The target is the growth inhibitor PemK, from Rhizobiaceae.

Target sequence: MIRIERGSIYTVTAKGAYTGKPRPAIVLQTADLRLESIIVLPLTTDSVEESIVRVGIPPSASNGLRILSYAMCDKISTVPVANLKEKIGRIDDLELKKIEAALLTVLGFSD

Starting binder: SDDQKAAIMFLYLQRLKEDGKIKEAIKIGEMLVDFYKKTPGLVAQEEFQKAAEEMLKEVKAAS

In silico complex, binder last:
């Protein structure tokens, strides 16, 4: 049974077309709570205009990203754990905390 | 969206609990549980609401 750690990057399948390939997303919670669903944050290298709040994540050996990617904080979603396919890597805790702060600004919690 | 609001509050509660910010975790946990009570039909609501209630109980026991 594989433990899913917060900050891990997985490829995640979407419903329907799969758009050719699963896309990378950051796992924002652990599965230690034995939940069947998990909160994820999609990554993009492409369209900036589809995201209002983004956190840039430079590539590193530990996170497994190949180029500068952006966590689209306003696209946070909840998906079945079964939709997580391949682990790419893991972001460090400082990057994760920056993402969490950005998420709070999306909902105005920092007000 | 309401799904995103619940998800973000859930993540914040989890972070506060891990960091030992007990009073803040209680505040956020109570807000989240109340939000679930007022907002039906959220994605995976039953399991996340139960998990949130368990986390809130844990942080109250640690206070």
């Amino acid at each position: 049974m594989i433990r899913i750690e917060r900050g891990s990057i997985y490829t995640v399948t979407a419903k329907g077309a799969y758009t050719g390939k699963p896309r990378p997303a950051i796992v924002l919670q652990t599965a230690d709570l034995r939940l069947e669903s998990i909160i994820v944050l999609p990554l993009t290298t492409d369209s900036v205009e589809e995201s209002i709040v983004r956190v840039g994540i430079p590539p590193s050996a530990s996170n497994g990203l190949r180029i500068l990617s952006y966590a689209m904080c306003d696209k946070i979603s909840t998906v079945p754990v079964a939709n997580l396919k391949e682990k790419i890597g893991r972001i460090d805790d400082l990057e994760l905390k920056k993402i969490e702060a950005a998420l709070l600004t999306v909902l105005g919690f920092s007000d | 969206s309401d799904d995103q609001k619940a998800a973000i509050m859930f993540l914040y509660l989890q972070r506060l609990k891990e960091d030992g910010k007990i009073k803040e975790a209680i505040k956020i946990g109570e807000m989240l549980v109340d939000f679930y009570k007022k907002t039906p039909g959220l994605v995976a609501q039953e399991e996340f609401q139960k998990a949130a209630e368990e986390m809130l109980k844990e942080v109250k026991a640690a206070s």

Every structure and binding outcome we discuss comes from a computational prediction, not a measurement.

## Mutant 1: L11→M

We begin in the binder's first helix with L11→M. The leucine rests against the target's L28, Q29 and I39. The predicted effect on binding? Essentially none, so we keep the parent sequence.

Methionine still touches L28, but trades Q29 and I39 for the target's E100 and L103. One flexible, greasy side chain can apparently stand in for another here.

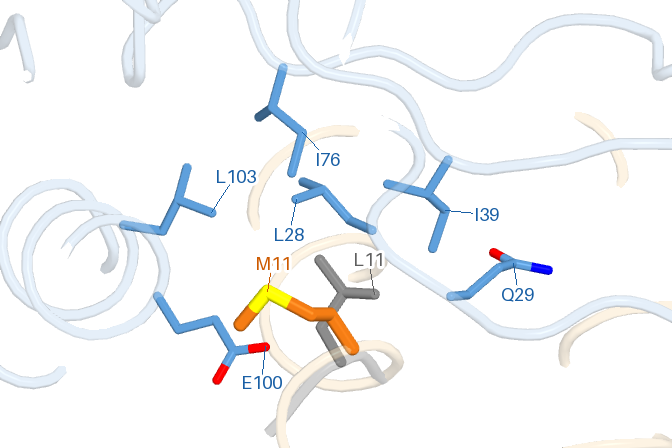
L11→M near the target's L28, I39, E100 and L103, with the old side chain gray, the new one orange and target residues blue. Each close-up shows one of several predicted models, with close polar atoms joined by dashes; only those that persist from model to model count as bonds in the text.

## Mutant 2: E18→M

Farther along that helix, E18→M replaces a glutamate that forms a salt bridge with the target's R6. With this change, the binder is predicted to bind much as before, and the parent sequence stays.

Methionine lies against R6, and the hydrogen bond from the binder's Q14 to R6 disappears. Either packing compensates, or these polar links contribute little.

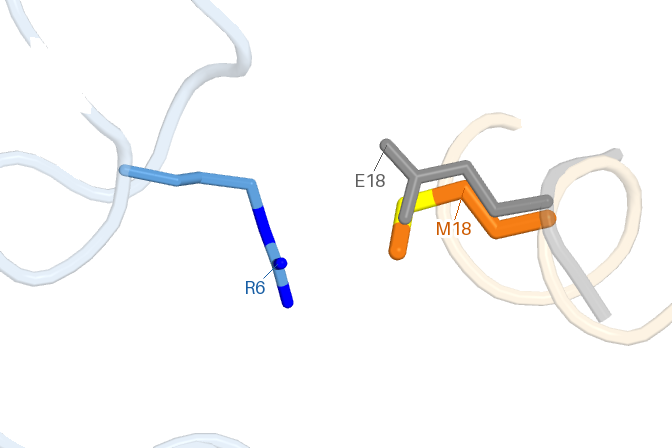
E18→M beside the target's R6.

## Mutant 3: L11→R + F48→L

Now take L11→R + F48→L. L11 contacts the target's L28, Q29 and I39, while F48, in the third helix, spreads across Q29, L35, S37, I39 and T78. Against the parent sequence, predicted binding is weaker, and we drop both changes.

Arginine gains a salt bridge to the target's E100 and a hydrogen bond to the L28 backbone, but sits near the positive R6. Leucine at 48 only grazes L35 and T78. Charge repulsion or the missing ring could each explain the loss.

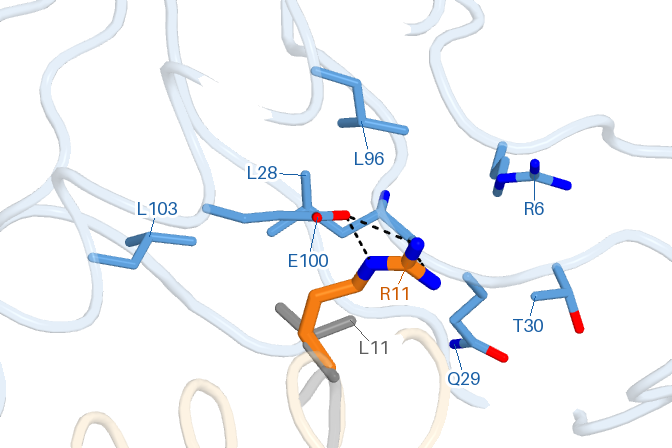
L11→R among the target's R6, L28, Q29 and E100.

## Mutant 4: K5→L + E18→Y

In K5→L + E18→Y, the original lysine leans on the target's L107, and the glutamate pairs with R6. Predicted binding moves neither up nor down, so neither change is kept.

Leucine maintains the L107 contact, suggesting that lysine's carbon chain is what serves there. Tyrosine hardly reaches R6, and again the salt bridge looks dispensable.

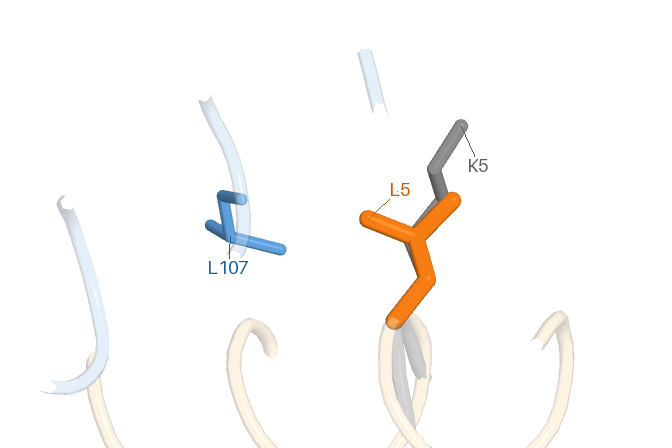
K5→L beside the target's L107.

## Mutant 5: E47→D

E47→D shortens a third-helix side chain. The glutamate touches the target's L35 and E36, and hydrogen bonds to S37 and the E36 backbone. The resulting binder is expected to hold the target about as tightly, and we stay with the parent sequence.

Aspartate loses those hydrogen bonds and only brushes L35 and E36. Meanwhile the binder's A51 settles against L35, which may offset the loss.

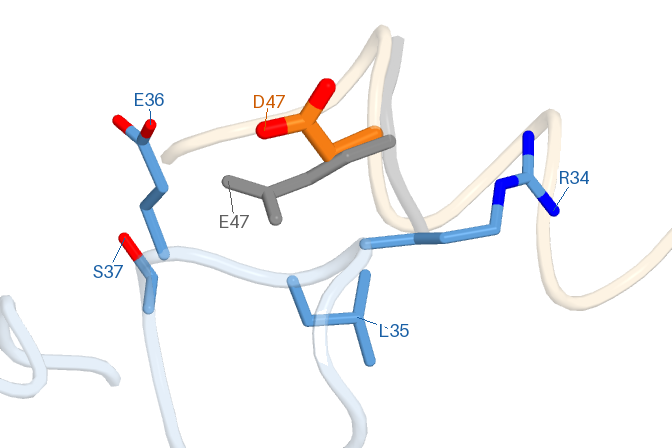
E47→D near the target's L35, E36 and S37.

## Mutant 6: P40→E + V43→I

P40→E + V43→I takes us into a binder loop, where P40 has no lasting contact with the target and V43 touches T78. Mutant and parent sequence come out equivalent in predicted binding, so we leave both changes behind.

Glutamate finds no partner, and isoleucine meets the same T78. Its extra carbon seems to add nothing useful.

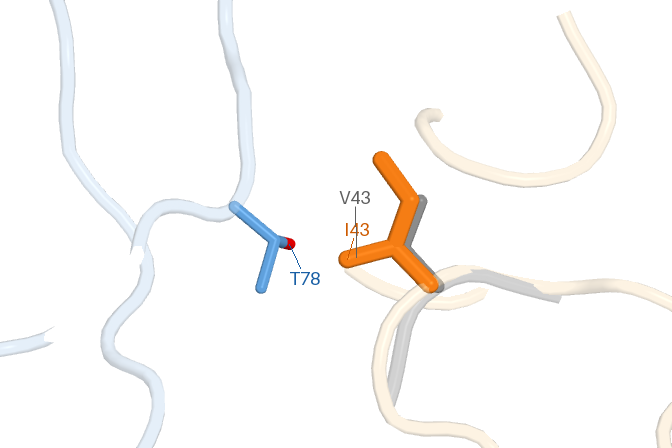
V43→I beside the target's T78.

## Mutant 7: Q14→T + E54→K

Next is Q14→T + E54→K. In the first helix, Q14 hydrogen bonds to the target's R6 and lies against Q29. E54, in the third, has no stable target contact. Predicted binding goes up, and this mutant becomes the parent sequence.

Threonine only skims the target's R6, T30 and L33, and lysine stays clear of the interface, although the binder's A51 now meets L35. A compact residue at 14 might let the helices seat better, or the charge reversal might help. We cannot separate the two.

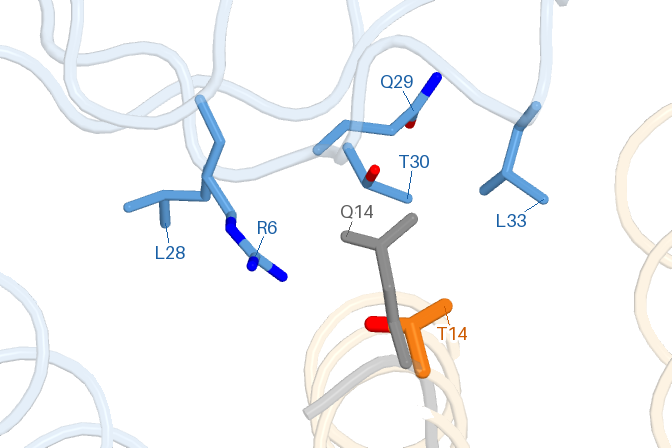
Q14→T near the target's R6, Q29, T30 and L33.

## Mutant 8: T14→E + A62→L

With T14→E + A62→L, we replace that lightly touching threonine and an alanine near the binder's end that has no steady target contact. The binder is now predicted to hold the target more loosely, so both changes are discarded.

Glutamate hydrogen bonds to the target's T30 and touches Q29 and L33, while leucine gains no partner. So more contact need not mean better predicted binding. Partly burying a charge may be costly, though A62→L could also contribute.

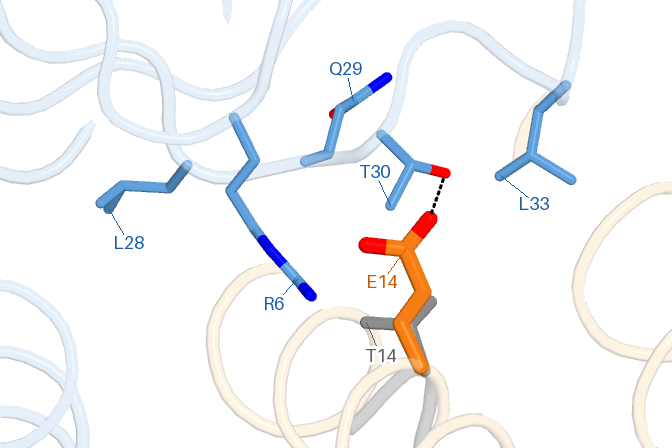
T14→E near the target's Q29, T30 and L33.

## Mutant 9: Q4→Y + R15→L

Consider Q4→Y + R15→L, both in the first helix. Q4 rests on the target's I76 and hydrogen bonds to the backbone of D74 and I76. R15 forms a salt bridge with E100, touches K97, and lies close to the positive charges of both K97 and R6. Predicted binding is far weaker than for the parent sequence, which we retain.

The mutant has no reliable modelled placement, so we cannot read its contacts. Removing polar anchors at two well-separated points is a plausible cause.

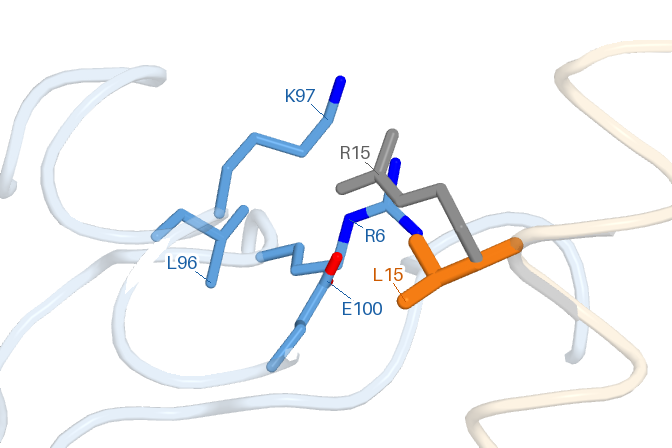
R15→L laid onto the earlier design's pose, near the target's R6, L96, K97 and E100.

## Mutant 10: Y12→R + K60→R

In Y12→R + K60→R, the tyrosine lies against the target's L104, and the third-helix lysine has no lasting target contact. The predicted direction for binding is upward, and we carry both changes into a new parent sequence.

R12 still touches L104, R60 remains unengaged, and the binder's T14 now rests on the target's T30. Added positive charge might suit the acidic E100 nearby, but no new salt bridge appears, and the contacts leave the gain largely unexplained.

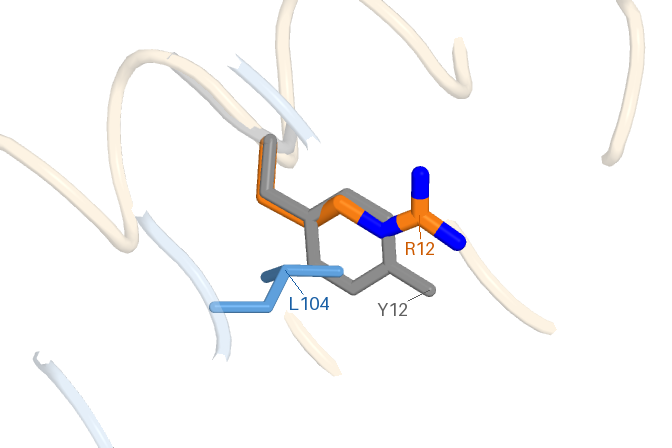
Y12→R beside the target's L104.

## Mutant 11: S1→L

S1→L alters the binder's first residue, which just brushes the target's S110. With leucine in place, the binder is predicted to bind more tightly, and this becomes our parent sequence.

Yet leucine makes no persistent target contact, and the binder's Q4 loses its hydrogen bond to the I76 backbone while keeping the one to D74. This single change earns the credit, but the contacts do not tell us why.

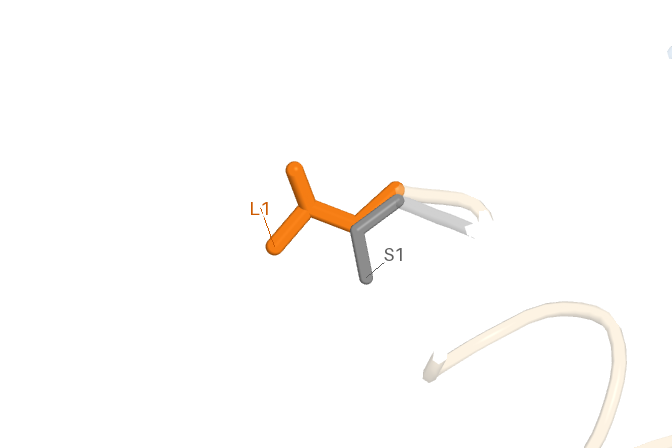
S1→L, with no target residue close enough to be drawn.

## Mutant 12: K27→E

K27→E reverses a charge in the binder's second helix, at a position with no steady target contact. Compared with the parent sequence, predicted binding is about equal, and we do not adopt the change.

Glutamate is just as uninvolved, so the target probably senses little of the charge here.

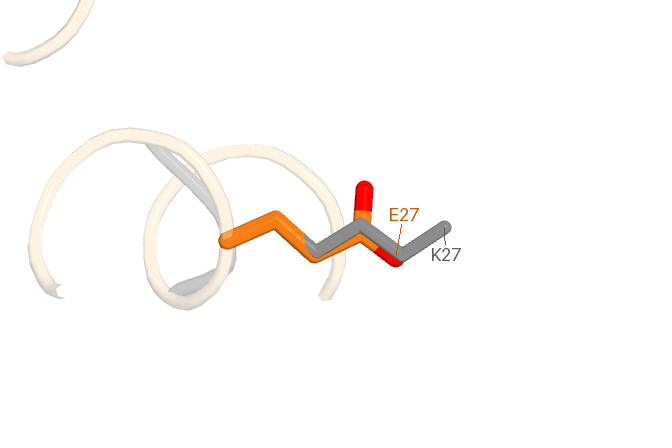
K27→E, with no target residue near enough to be drawn.

## Mutant 13: Q4→E + R15→H

Now we try Q4→E + R15→H. Q4 touches the target's I76 and hydrogen bonds to the D74 backbone, while R15 pairs with E100 near R6 and K97. Predicted binding falls sharply, and the parent sequence stands.

Glutamate keeps the I76 contact but loses the hydrogen bond, as we might expect when a side chain can no longer donate one. Histidine offers E100 a hydrogen bond in place of the salt bridge. Either loss could matter.

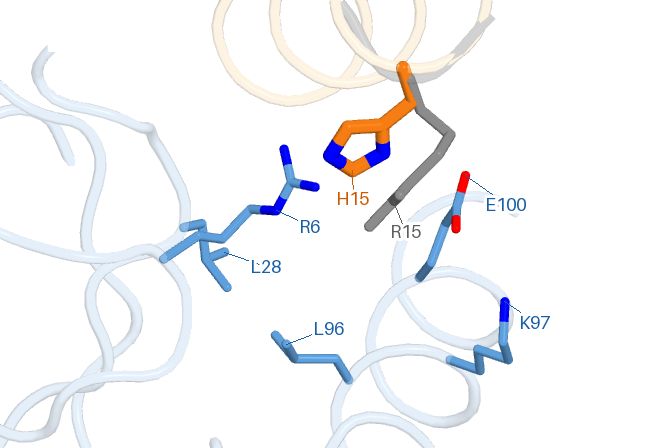
R15→H among the target's R6, L28, K97 and E100.

## Mutant 14: Q4→E + E18→I

Q4→E + E18→I again replaces the glutamine that bonds to the target's D74 backbone, together with the glutamate paired with R6. This binder is expected to bind far more loosely, so we keep neither change.

E4 again touches I76 without the hydrogen bond, and isoleucine scarcely meets R6. The binder's R15 even gains a salt bridge to the target's D93. Since position 18 tolerated methionine and tyrosine earlier, suspicion falls on Q4→E, although we have not seen it alone.

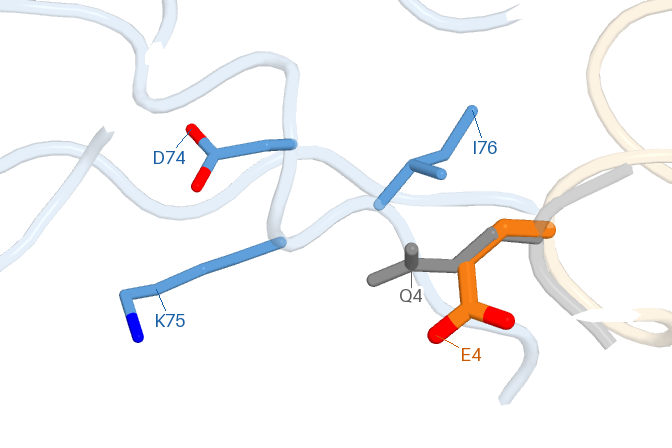
Q4→E beside the target's D74, K75 and I76.

## Mutant 15: F10→Y + R15→Y

F10→Y + R15→Y puts two tyrosines in the first helix. F10 lies against the target's L33 and I39, and R15 bridges to E100. Next to the parent sequence, the mutant is much weaker in predicted binding, and we set it aside.

Y10 keeps I39 but loses L33. Y15 touches R6 and E100 and hydrogen bonds to the L28 backbone, but cannot form a salt bridge. That missing charge fits our other replacements of R15, though a hydroxyl at the greasy position 10 may also hurt.

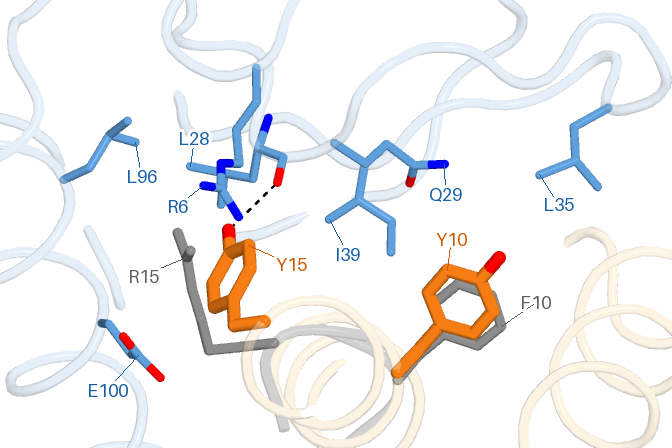
F10→Y + R15→Y near the target's R6, L28, I39 and E100.

## Mutant 16: Q4→L + L11→F

In Q4→L + L11→F, the glutamine contacts the target's D74 backbone and I76, and the leucine sits on L28 and I39. Predicted binding drops steeply, leaving the parent sequence in place.

L4 touches D74, I76 and V106, but its side chain cannot hydrogen bond. F11 leaves I39 and spreads over R6, L28, L96, E100 and L103. Broader packing apparently cannot make up for the lost bond, or the rigid ring fits poorly where methionine could adapt.

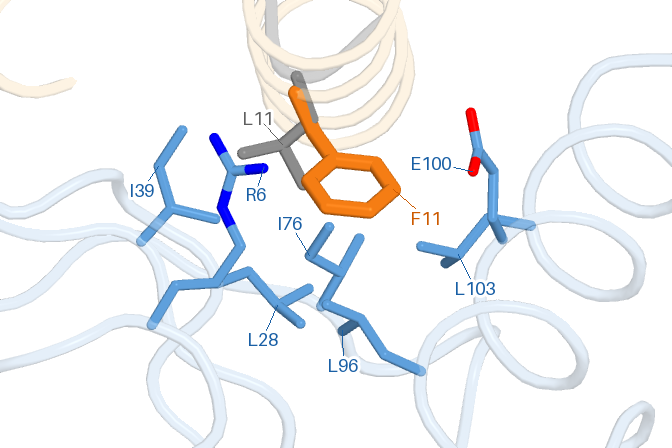
L11→F among the target's R6, L28, I39, L96, E100 and L103.

## Mutant 17: E18→M + E47→N

E18→M + E47→N replaces two binder glutamates. E18 pairs with the target's R6, while E47 touches L35 and E36 and hydrogen bonds to the backbone of E36 and S37. The mutant is predicted to bind far more loosely, and we keep the parent sequence.

Methionine rests on R6. Asparagine touches L35 and bonds to its backbone instead, and the binder's A51 loses its own L35 contact. E18→M and E47→D were each tolerated in the starting binder, so the cause may be losing the charge at 47, losing both acids together, or the altered background.

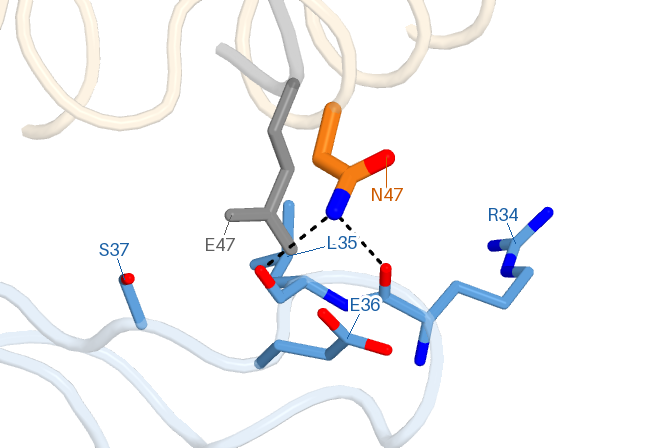
E47→N near the target's L35, E36 and S37.

## What this target wants

Our best design is mutant 11, carrying S1→L + Y12→R + Q14→T + E54→K + K60→R. Its predicted binding is far better than the starting binder's, and its interface is modelled with confidence.

Final binder: LDDQKAAIMFLRLTRLKEDGKIKEAIKIGEMLVDFYKKTPGLVAQEEFQKAAEKMLKEVRAAS

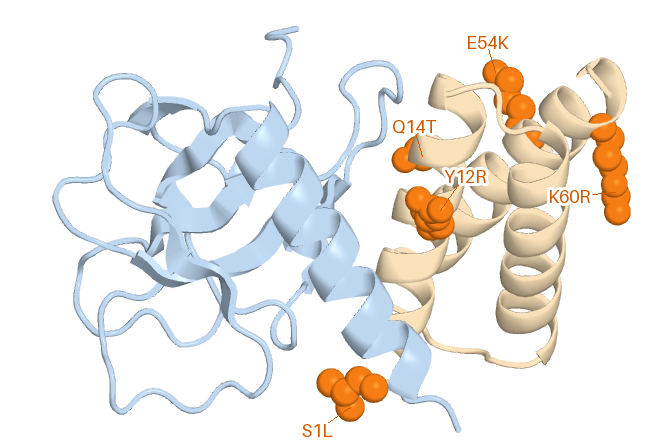
The whole final complex, with the target pale blue, the binder pale orange and side chains that differ from the start as orange spheres.

The predictions favor a first helix with a greasy face. The binder's A7, I8, M9, F10 and L11 cover the target's L28, L33, I39, I76, L103, V106 and L107, while K5 and R12 lean on L107 and L104. Position 11 accepts leucine or methionine, and compact threonine appears to suit 14. From the third helix, the broad ring of F48 covers the patch around L35, I39 and T78, with an acid at 47 and A51 beside L35.

They also favor keeping Q4 for the target's D74 backbone and R15 for E100. Every mutant replacing either is predicted to bind far worse, although each carries a second change. E18 seems more negotiable. The gains, meanwhile, come from lightly touching or noncontacting positions and remain partly unexplained.

On the same paired evidence, the predictions argue against arginine or phenylalanine at 11, glutamate at 14, tyrosine at 10, leucine at 48, and giving up the acids at 18 and 47 together. Above all, they discourage trading a well-placed polar anchor for extra packing.